Student: A phenylalanine near the target's C-terminus stands out, with binder tyrosines gathered around it. The target is single-stranded DNA-binding protein from Hyphomicrobiales: MKSVNRFTIHGNVGSVAPFDKSTRVNIATNRNWRDEQGHVKEATDWVQVTVLEEKQAAWVAENAKPGDVVLVEGRISNNSFKRNGETVYTTDLIASTFNVFPKP

The starting design is a 93-residue minibinder: SLKSFRELLEEKIENTEDPKERERYEKALEILHKYYGASVFEESGMSVSEAEENLLTQKAVIELYLSDPEYREYAEERLKALDTILEVAKELQ

Predicted complex (target, then binder):
């Protein structure tokens, strides 16, 4: 059986951080629920997505603006590196598709 | 190793003699490139099954925008493209 490692994020761009060969994008997603008293509660979950393909990263950095509606799919990757003799662990959401809706 | 959706489309384009059918595969490849970007074409080798699931998820999200006047025209255009590539994806599985 084939493994599945996929995420889907549909939300609004908060910030775009271009780097030399990649772009990182923070995306706001919203959820709501009712508490025990029946009051509607809301929360924003911020999710960072990384675009590693150089041409796509450049396109995203140029075309994704705060507030834009985006639809992103990709894979989740755990990584590690050494810093000051200690191993630092990260979890990265690596985009395979990064769609930016047209500006209103 | 299994061939990706992109690799299967490229094979079909090379090996299909009927011009109308070849054009259909060429249009599907164009749509794949437009919406999946260069990284999907060049690096991931996304299988037909993976591409179809991604496209169905996109279709469900885009459909929500049919009732939004600001995005309705975009949603209609995008859904036509999605239906075209989904038809080919189903055929190639």
């Amino acid at each position: 059986m084939k493994s599945v490692n996929r995420f889907t994020i549909h939300g609004n761009v908060g910030s775009v951080a271009p780097f030399d060969k990649s772009t990182r994008v923070n995306i706001a997603t919203n959820r709501n629920w009712r508490d025990e008293q029946g009051h509607v509660k809301e929360a924003t979950d911020w999710v960072q997505v990384t675009v590693l393909e150089e041409k796509q990263a450049a396109w995203v950095a140029e075309n994704a603006k705060p507030g834009d509606v985006v639809l992103v799919e990709g894979r989740i990757s755990n990584n590690s590196f050494k810093r000051n003799g200690e191993t630092v662990y990260t979890t990265d959401l690596i985009a395979s598709t990064f769609n930016v809706f047209p500006k209103p | 190793s299994l061939k990706s959706f992109r690799e299967l489309l490229e094979e079909k384009i090379e090996n299909t003699e009927d011009p109308k059918e070849r054009e259909r595969y060429e249009k599907a490849l164009e749509i794949l490139h437009k919406y999946y970007g260069a990284s999907v074409f060049e690096e991931s080798g996304m299988s037909v099954s993976e591409a179809e699931e991604n496209l169905l998820t996109q279709k469900a999200v885009i459909e929500l925008y049919l009732s939004d006047p600001e995005y309705r025209e975009y949603a209609e255009e995008r859904l036509k493209a999605l239906d075209t590539i989904l038809e080919v994806a189903k055929e190639l599985q």

How do they meet?

Tutor: That residue is target F101, and binder Y65, Y71 and Y74 lie against it. The binder's third helix crosses strands bearing target H10, L71 and E73, while its second helix reaches target T97. All structures and outcomes here come from computation, with nothing measured experimentally.

Student: What happens with the binder mutations Y36F and N54H?

Tutor: Predicted affinity is essentially unchanged, so the start remains the running best. In the second helix, F36 rests on target T97 as the tyrosine does, suggesting the hydroxyl is dispensable. In the third, H54 takes over asparagine's hydrogen bond to target E73.

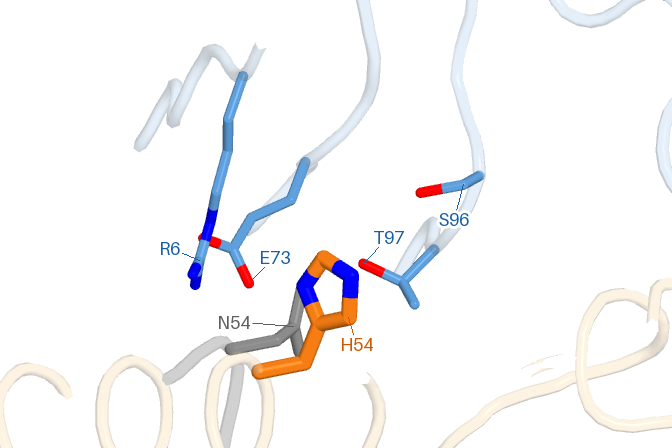
N54H near target R6, E73 and T97, with the old side chain gray, the new one orange and target residues blue. Dashes in these pictures mark polar contacts in a single prediction; only those that persist from model to model count as bonds in the text.

Student: How about E50R, Q58E, E70Q and R78E?

Tutor: Predicted affinity decreases, and the design has no reliable pose. In the start, binder Q58 lies on target L71 and binder R78 hydrogen bonds to target N99. Glutamates may suit those uncharged partners poorly, but the four effects cannot be separated.

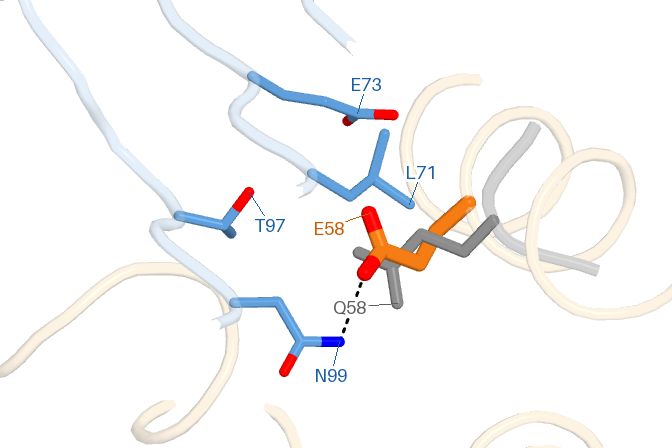
Q58E beside target L71, E73, T97 and N99.

Student: Suppose Y36F and N54H return with K34Q and Y35L?

Tutor: Predicted affinity increases, and all four enter the running best. Binder Y35 only grazes target N99, whereas L35 sits against it and makes backbone hydrogen bonds to target Q56 and the backbone of target F98. Binder H54 now also touches target R6 and T97, and binder E43 no longer sits close to the like-charged target E53.

Since Y36F and N54H alone change little, the gain seems to need one or both added mutations. Perhaps the smaller leucine lets the second helix approach the target strand closely enough to pair backbones.

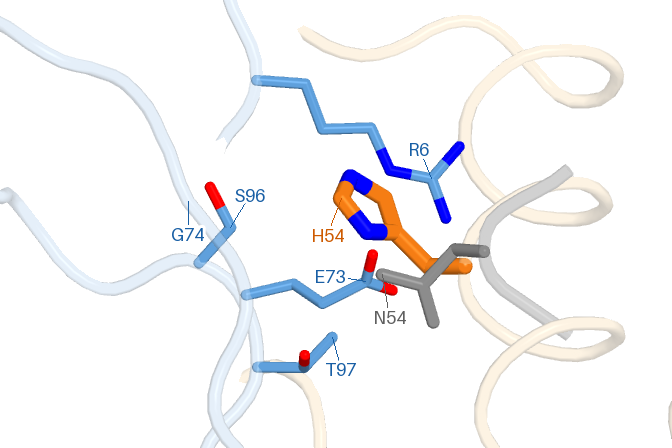
N54H among target R6, E73, S96 and T97.

Student: What do R6Y, S39G, Y74V and R78N do to that binder?

Tutor: They bring a large decrease in predicted affinity, with no dependable placement. In the running best, binder S39 hydrogen bonds to target E53, while Y74 and R78 in the fourth helix both bond to target N99. Y74 also covers target F101 and P102. Smaller side chains plausibly fall short of these partners.

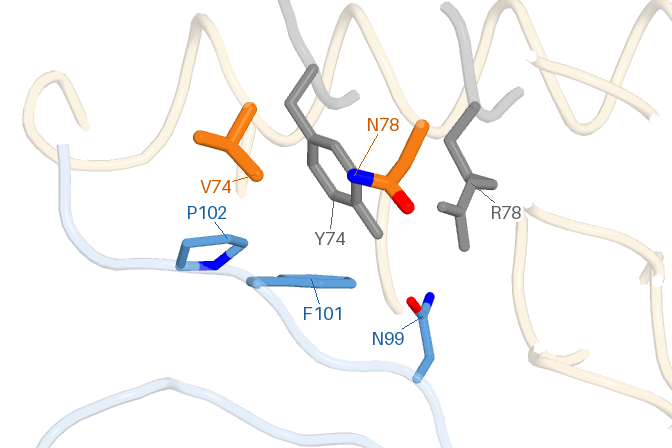
Y74V and R78N with target N99, F101 and P102.

Student: And Q34M, F36R, Y65F and E70R?

Tutor: Predicted affinity decreases sharply. The new pose is uncertain, so we can only reason from the old contacts. Y65F removes the hydroxyl that can hydrogen bond to target H10, and F36R puts a flexible, charged side chain where a ring meets target T97. Either could contribute.

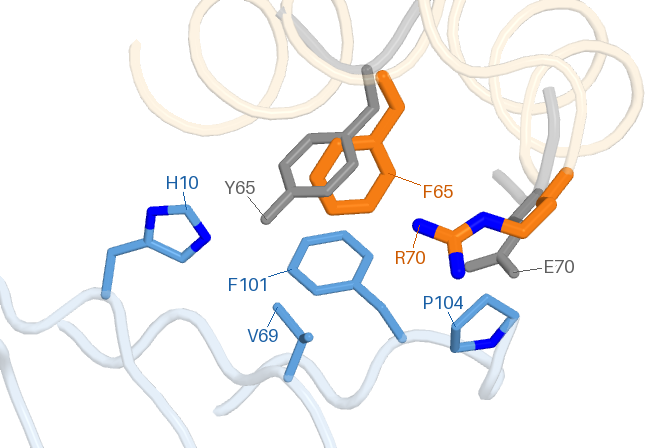
Y65F and E70R near target H10, V69, F101 and P104.

Student: What follows from I31F and A38G?

Tutor: An increase in predicted affinity, so both are carried forward. In the second helix, I31 has no lasting target contact, but the larger F31 reaches target N99. In the following loop, G38 makes a backbone hydrogen bond to target E53, which alanine only brushes. Glycine's flexibility may allow that fit.

Binder Q34 also settles against target W59, although the hydrogen bonds from binder S39 and R78 disappear. The credit belongs to the pair of mutations.

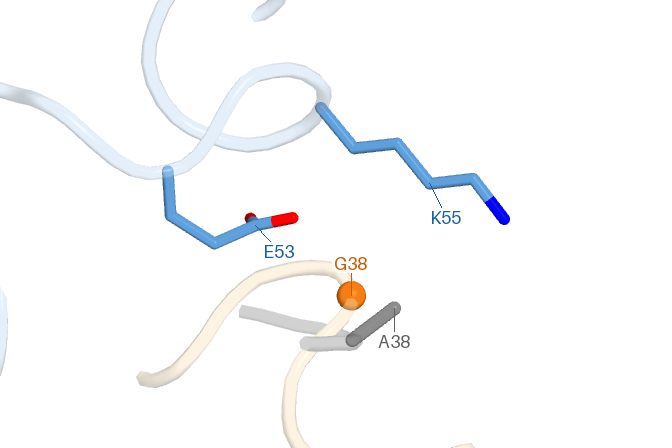
A38G beside target E53 and K55.

Student: How does the binder fare with E53Q, Q58I, Y71R and Y74F?

Tutor: Its predicted affinity decreases greatly, and no trustworthy pose emerges. In the running best, binder E53 forms a salt bridge with target R6, binder Q58 hydrogen bonds to target N99 and the backbone of target L71, and binder Y74 also bonds to N99. The mutations remove the charge and polar groups involved. Y71R additionally brings charge to the nonpolar patch of target V69, F101 and P104.

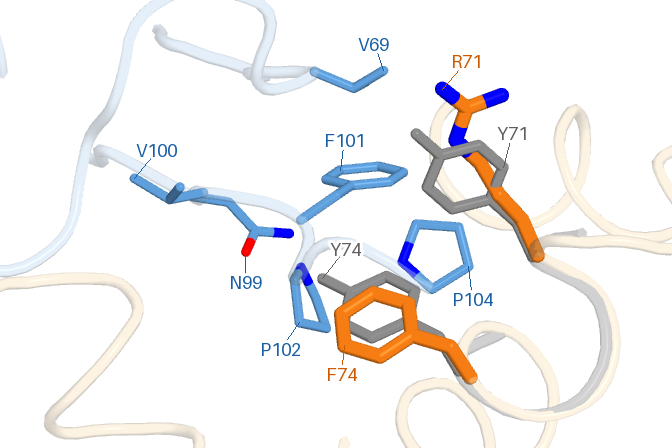
Y74F and Y71R, laid onto the earlier design's pose, near target V69, N99, F101 and P104.

Student: What about F31L, G38A, S39G and Y74V?

Tutor: The decrease in predicted affinity is large. Binder L31 and A38 have no steady hold on the target, although G39 now supplies a backbone hydrogen bond to target E53. Binder V74 still touches target F101 but loses P102 and the bond to N99. Valine seems to do only part of tyrosine's job, though the other losses may matter too.

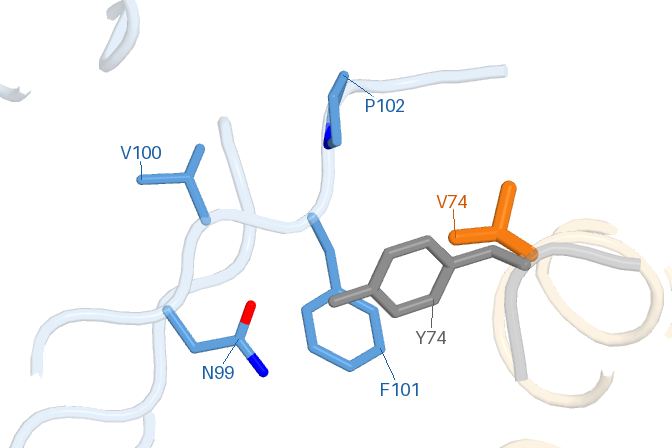
Y74V with target N99, F101 and P102.

Student: Where do the binder mutations L35N, E53Y and Y74T lead?

Tutor: Predicted affinity decreases steeply, without a convincing pose. Asparagine replaces the leucine lying against target N99, tyrosine cannot form a salt bridge with target R6, and threonine lacks the ring that spans target F101 and P102. Each is a plausible cost.

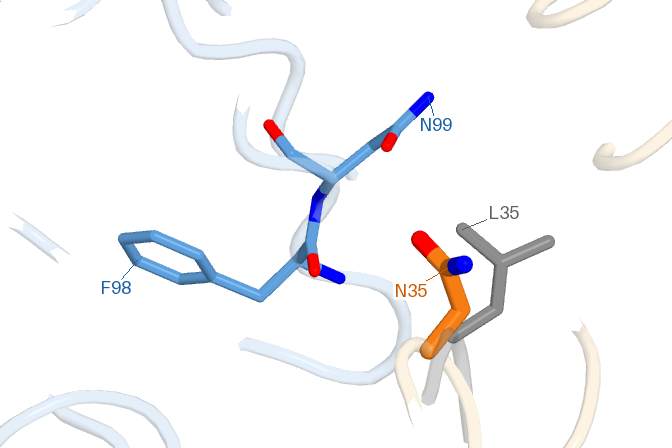
L35N beside target F98 and N99.

Student: What is the result of L64E, S67D and R78N?

Tutor: A large decrease in predicted affinity. None of these positions, in the binder's third and fourth helices, steadily touches the target before or after. Binder Q58 loses its packing against target N99, but other contacts appear, so the interface does not explain a change this big. Effects on the binder's own fold are one possibility.

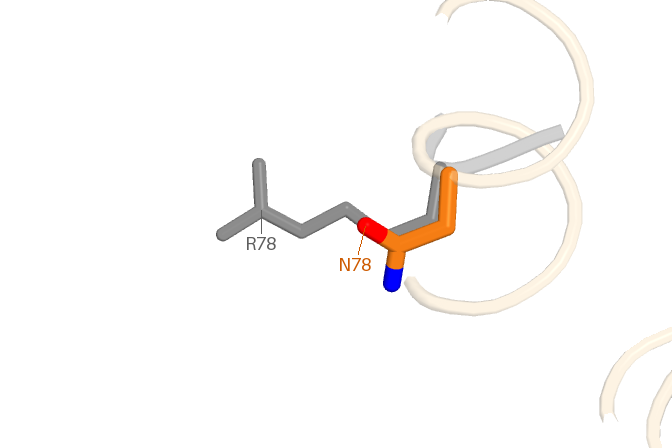
R78N, with no target residue near enough to draw.

Student: And a design with G38A, Q58Y and V61F?

Tutor: Here predicted affinity decreases markedly. Binder Y58 keeps a hydrogen bond to target N99 but lacks the one to the backbone of target L71. Binder F61 adds target T8 to valine's partners, H10 and L71, while binder A38 loses the bond to target E53.

The second helix also gives up contacts, including binder F31 on target N99 and binder Q34 on target W59. The bulkier rings may wedge it away, or alanine may reshape the adjoining loop.

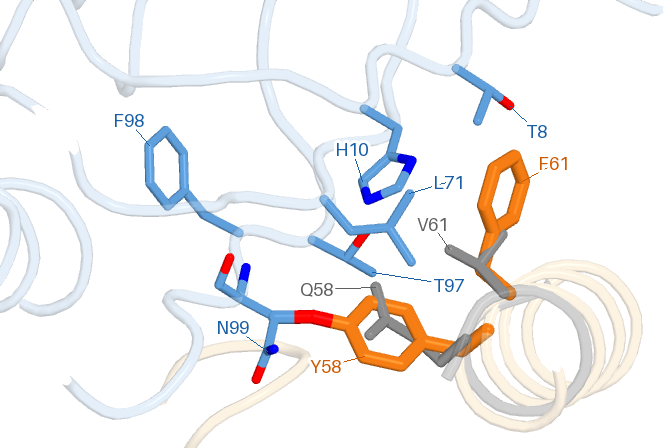
Q58Y and V61F with target T8, H10, L71 and N99.

Student: How do F36I, Q58L, E70N and Y71I compare with the running best?

Tutor: Predicted affinity decreases substantially, and the binder's position is unresolved. Leucine at binder position 58 cannot make glutamine's side-chain hydrogen bonds. The branched isoleucines may also fit less well than flat rings against target T97 and F101.

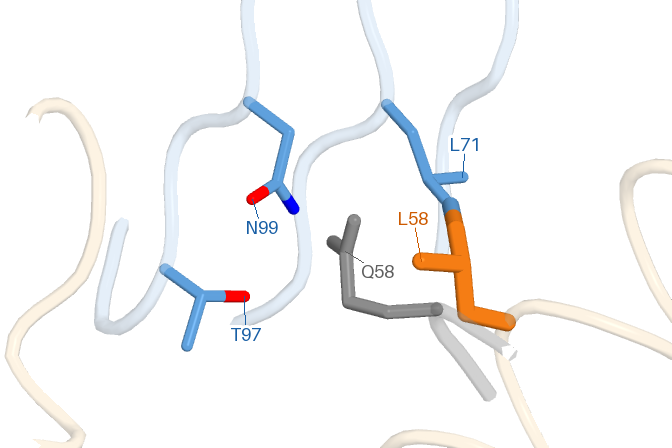
Q58L near target L71, T97 and N99.

Student: Suppose the mutations are Q34Y, G37H, V61W and Y71L?

Tutor: That design shows a steep decrease in predicted affinity and cannot be placed reliably. Binder V61 nestles against target H10 and L71, where tryptophan may be too bulky. Losing a loop glycine, or altering the contacts with target W59 and F101, could also contribute.

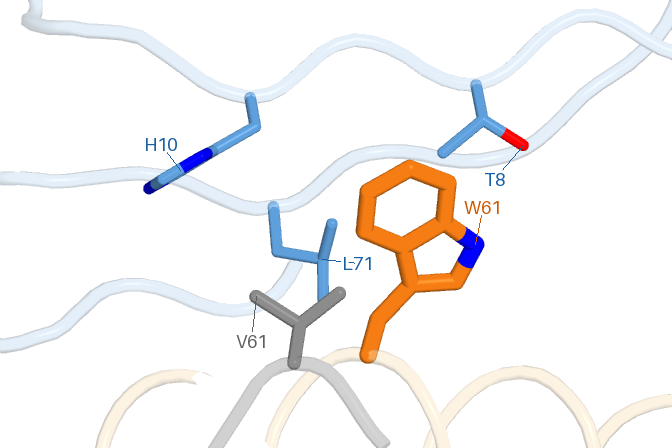
V61W beside target T8, H10 and L71.

Student: What happens with S4A, H33Y and E70D?

Tutor: Predicted affinity increases, and the running best takes all three. Binder position 4, in the first helix, has no steady target contact either way. Binder Y33 just grazes target K55, D70 keeps glutamate's contact with target P104, and H54 regains its packing on target R6. These modest changes do not clearly explain the gain, though alanine may help stabilize its helix.

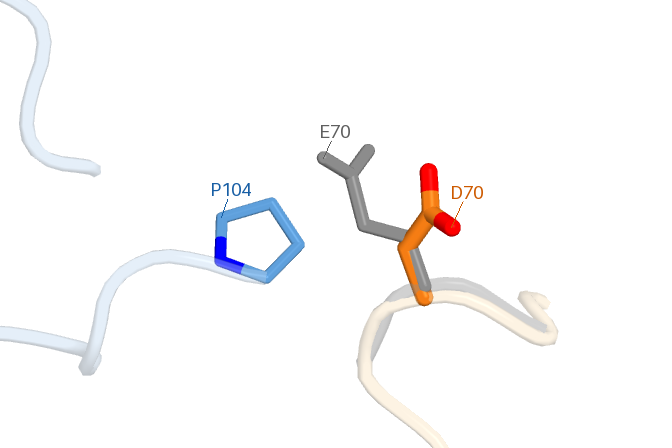
E70D next to target P104.

Student: How about Q34D, F36M, Q58E and Y74L?

Tutor: Predicted affinity decreases by a wide margin, leaving no credible pose. Unlike glutamine, charged glutamate cannot donate a hydrogen bond to the backbone of target L71, and leucine lacks tyrosine's hydroxyl for target N99. The binder's partners for target W59 and T97 change too, so the cause remains open.

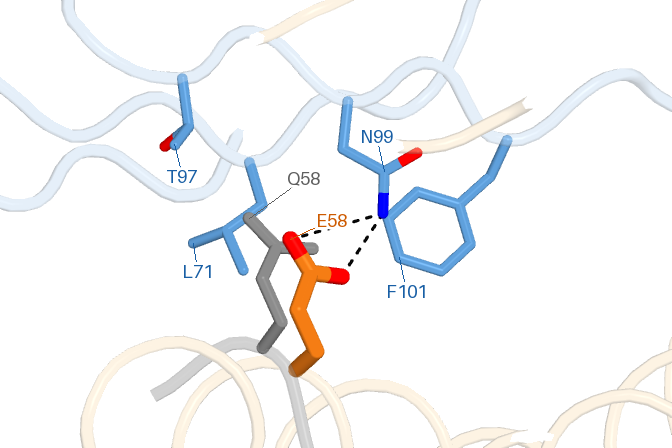
Q58E among target L71, T97, N99 and F101.

Student: And L35S with Q58S?

Tutor: Together they decrease predicted affinity greatly. Binder S35 only skims target F98 and N99, without the backbone hydrogen bonds of L35. Binder S58 hardly reaches target L71 and N99, and the unchanged binder Y74 loses its bond to N99. Serine seems too small at one or both positions, which suggests that even backbone bonds depend on side chains holding the helices in place.

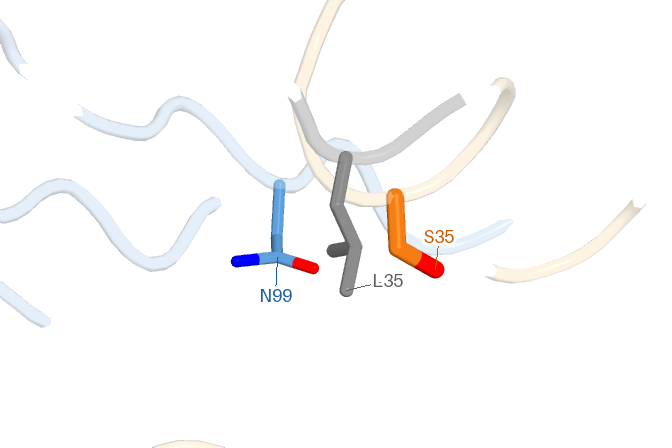
L35S near target N99, with the old binder laid onto the new pose.

Student: Which design is best overall?

Tutor: The one carrying S4A, I31F, H33Y, K34Q, Y35L, Y36F, A38G, N54H and E70D. Its predicted affinity is far above the start's, and its interface is modelled with confidence. Its sequence is: SLKAFRELLEEKIENTEDPKERERYEKALEFLYQLFGGSVFEESGMSVSEAEEHLLTQKAVIELYLSDPDYREYAEERLKALDTILEVAKELQ

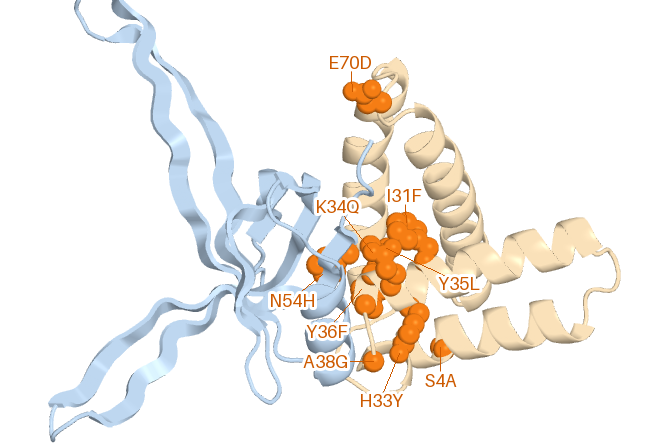
The final complex, with the target pale blue, the binder pale orange and side chains that differ from the start as orange spheres.

Student: So what does this target want from a binder?

Tutor: The predictions favor surrounding target N99 with both packing and hydrogen bonds: a ring at binder position 31, leucine at 35, glutamine at 58 and tyrosine at 74. They favor backbone bonds from binder L35 to target F98 and Q56, and from a glycine at 38 to target E53.

Along the third helix, they favor an acidic residue at 53 facing target K2 and R6, polar partners at 54 and 57 for target E73, and compact valine at 61 against target H10 and L71. Binder tyrosines 65, 71 and 74 cover target F101.

They disfavor designs that replace binder Q58 or Y74, put small polar residues at 35, enlarge 61 or remove the rings at 36 and 71. Because those mutations always come with others, each warning is an inference from groups of changes.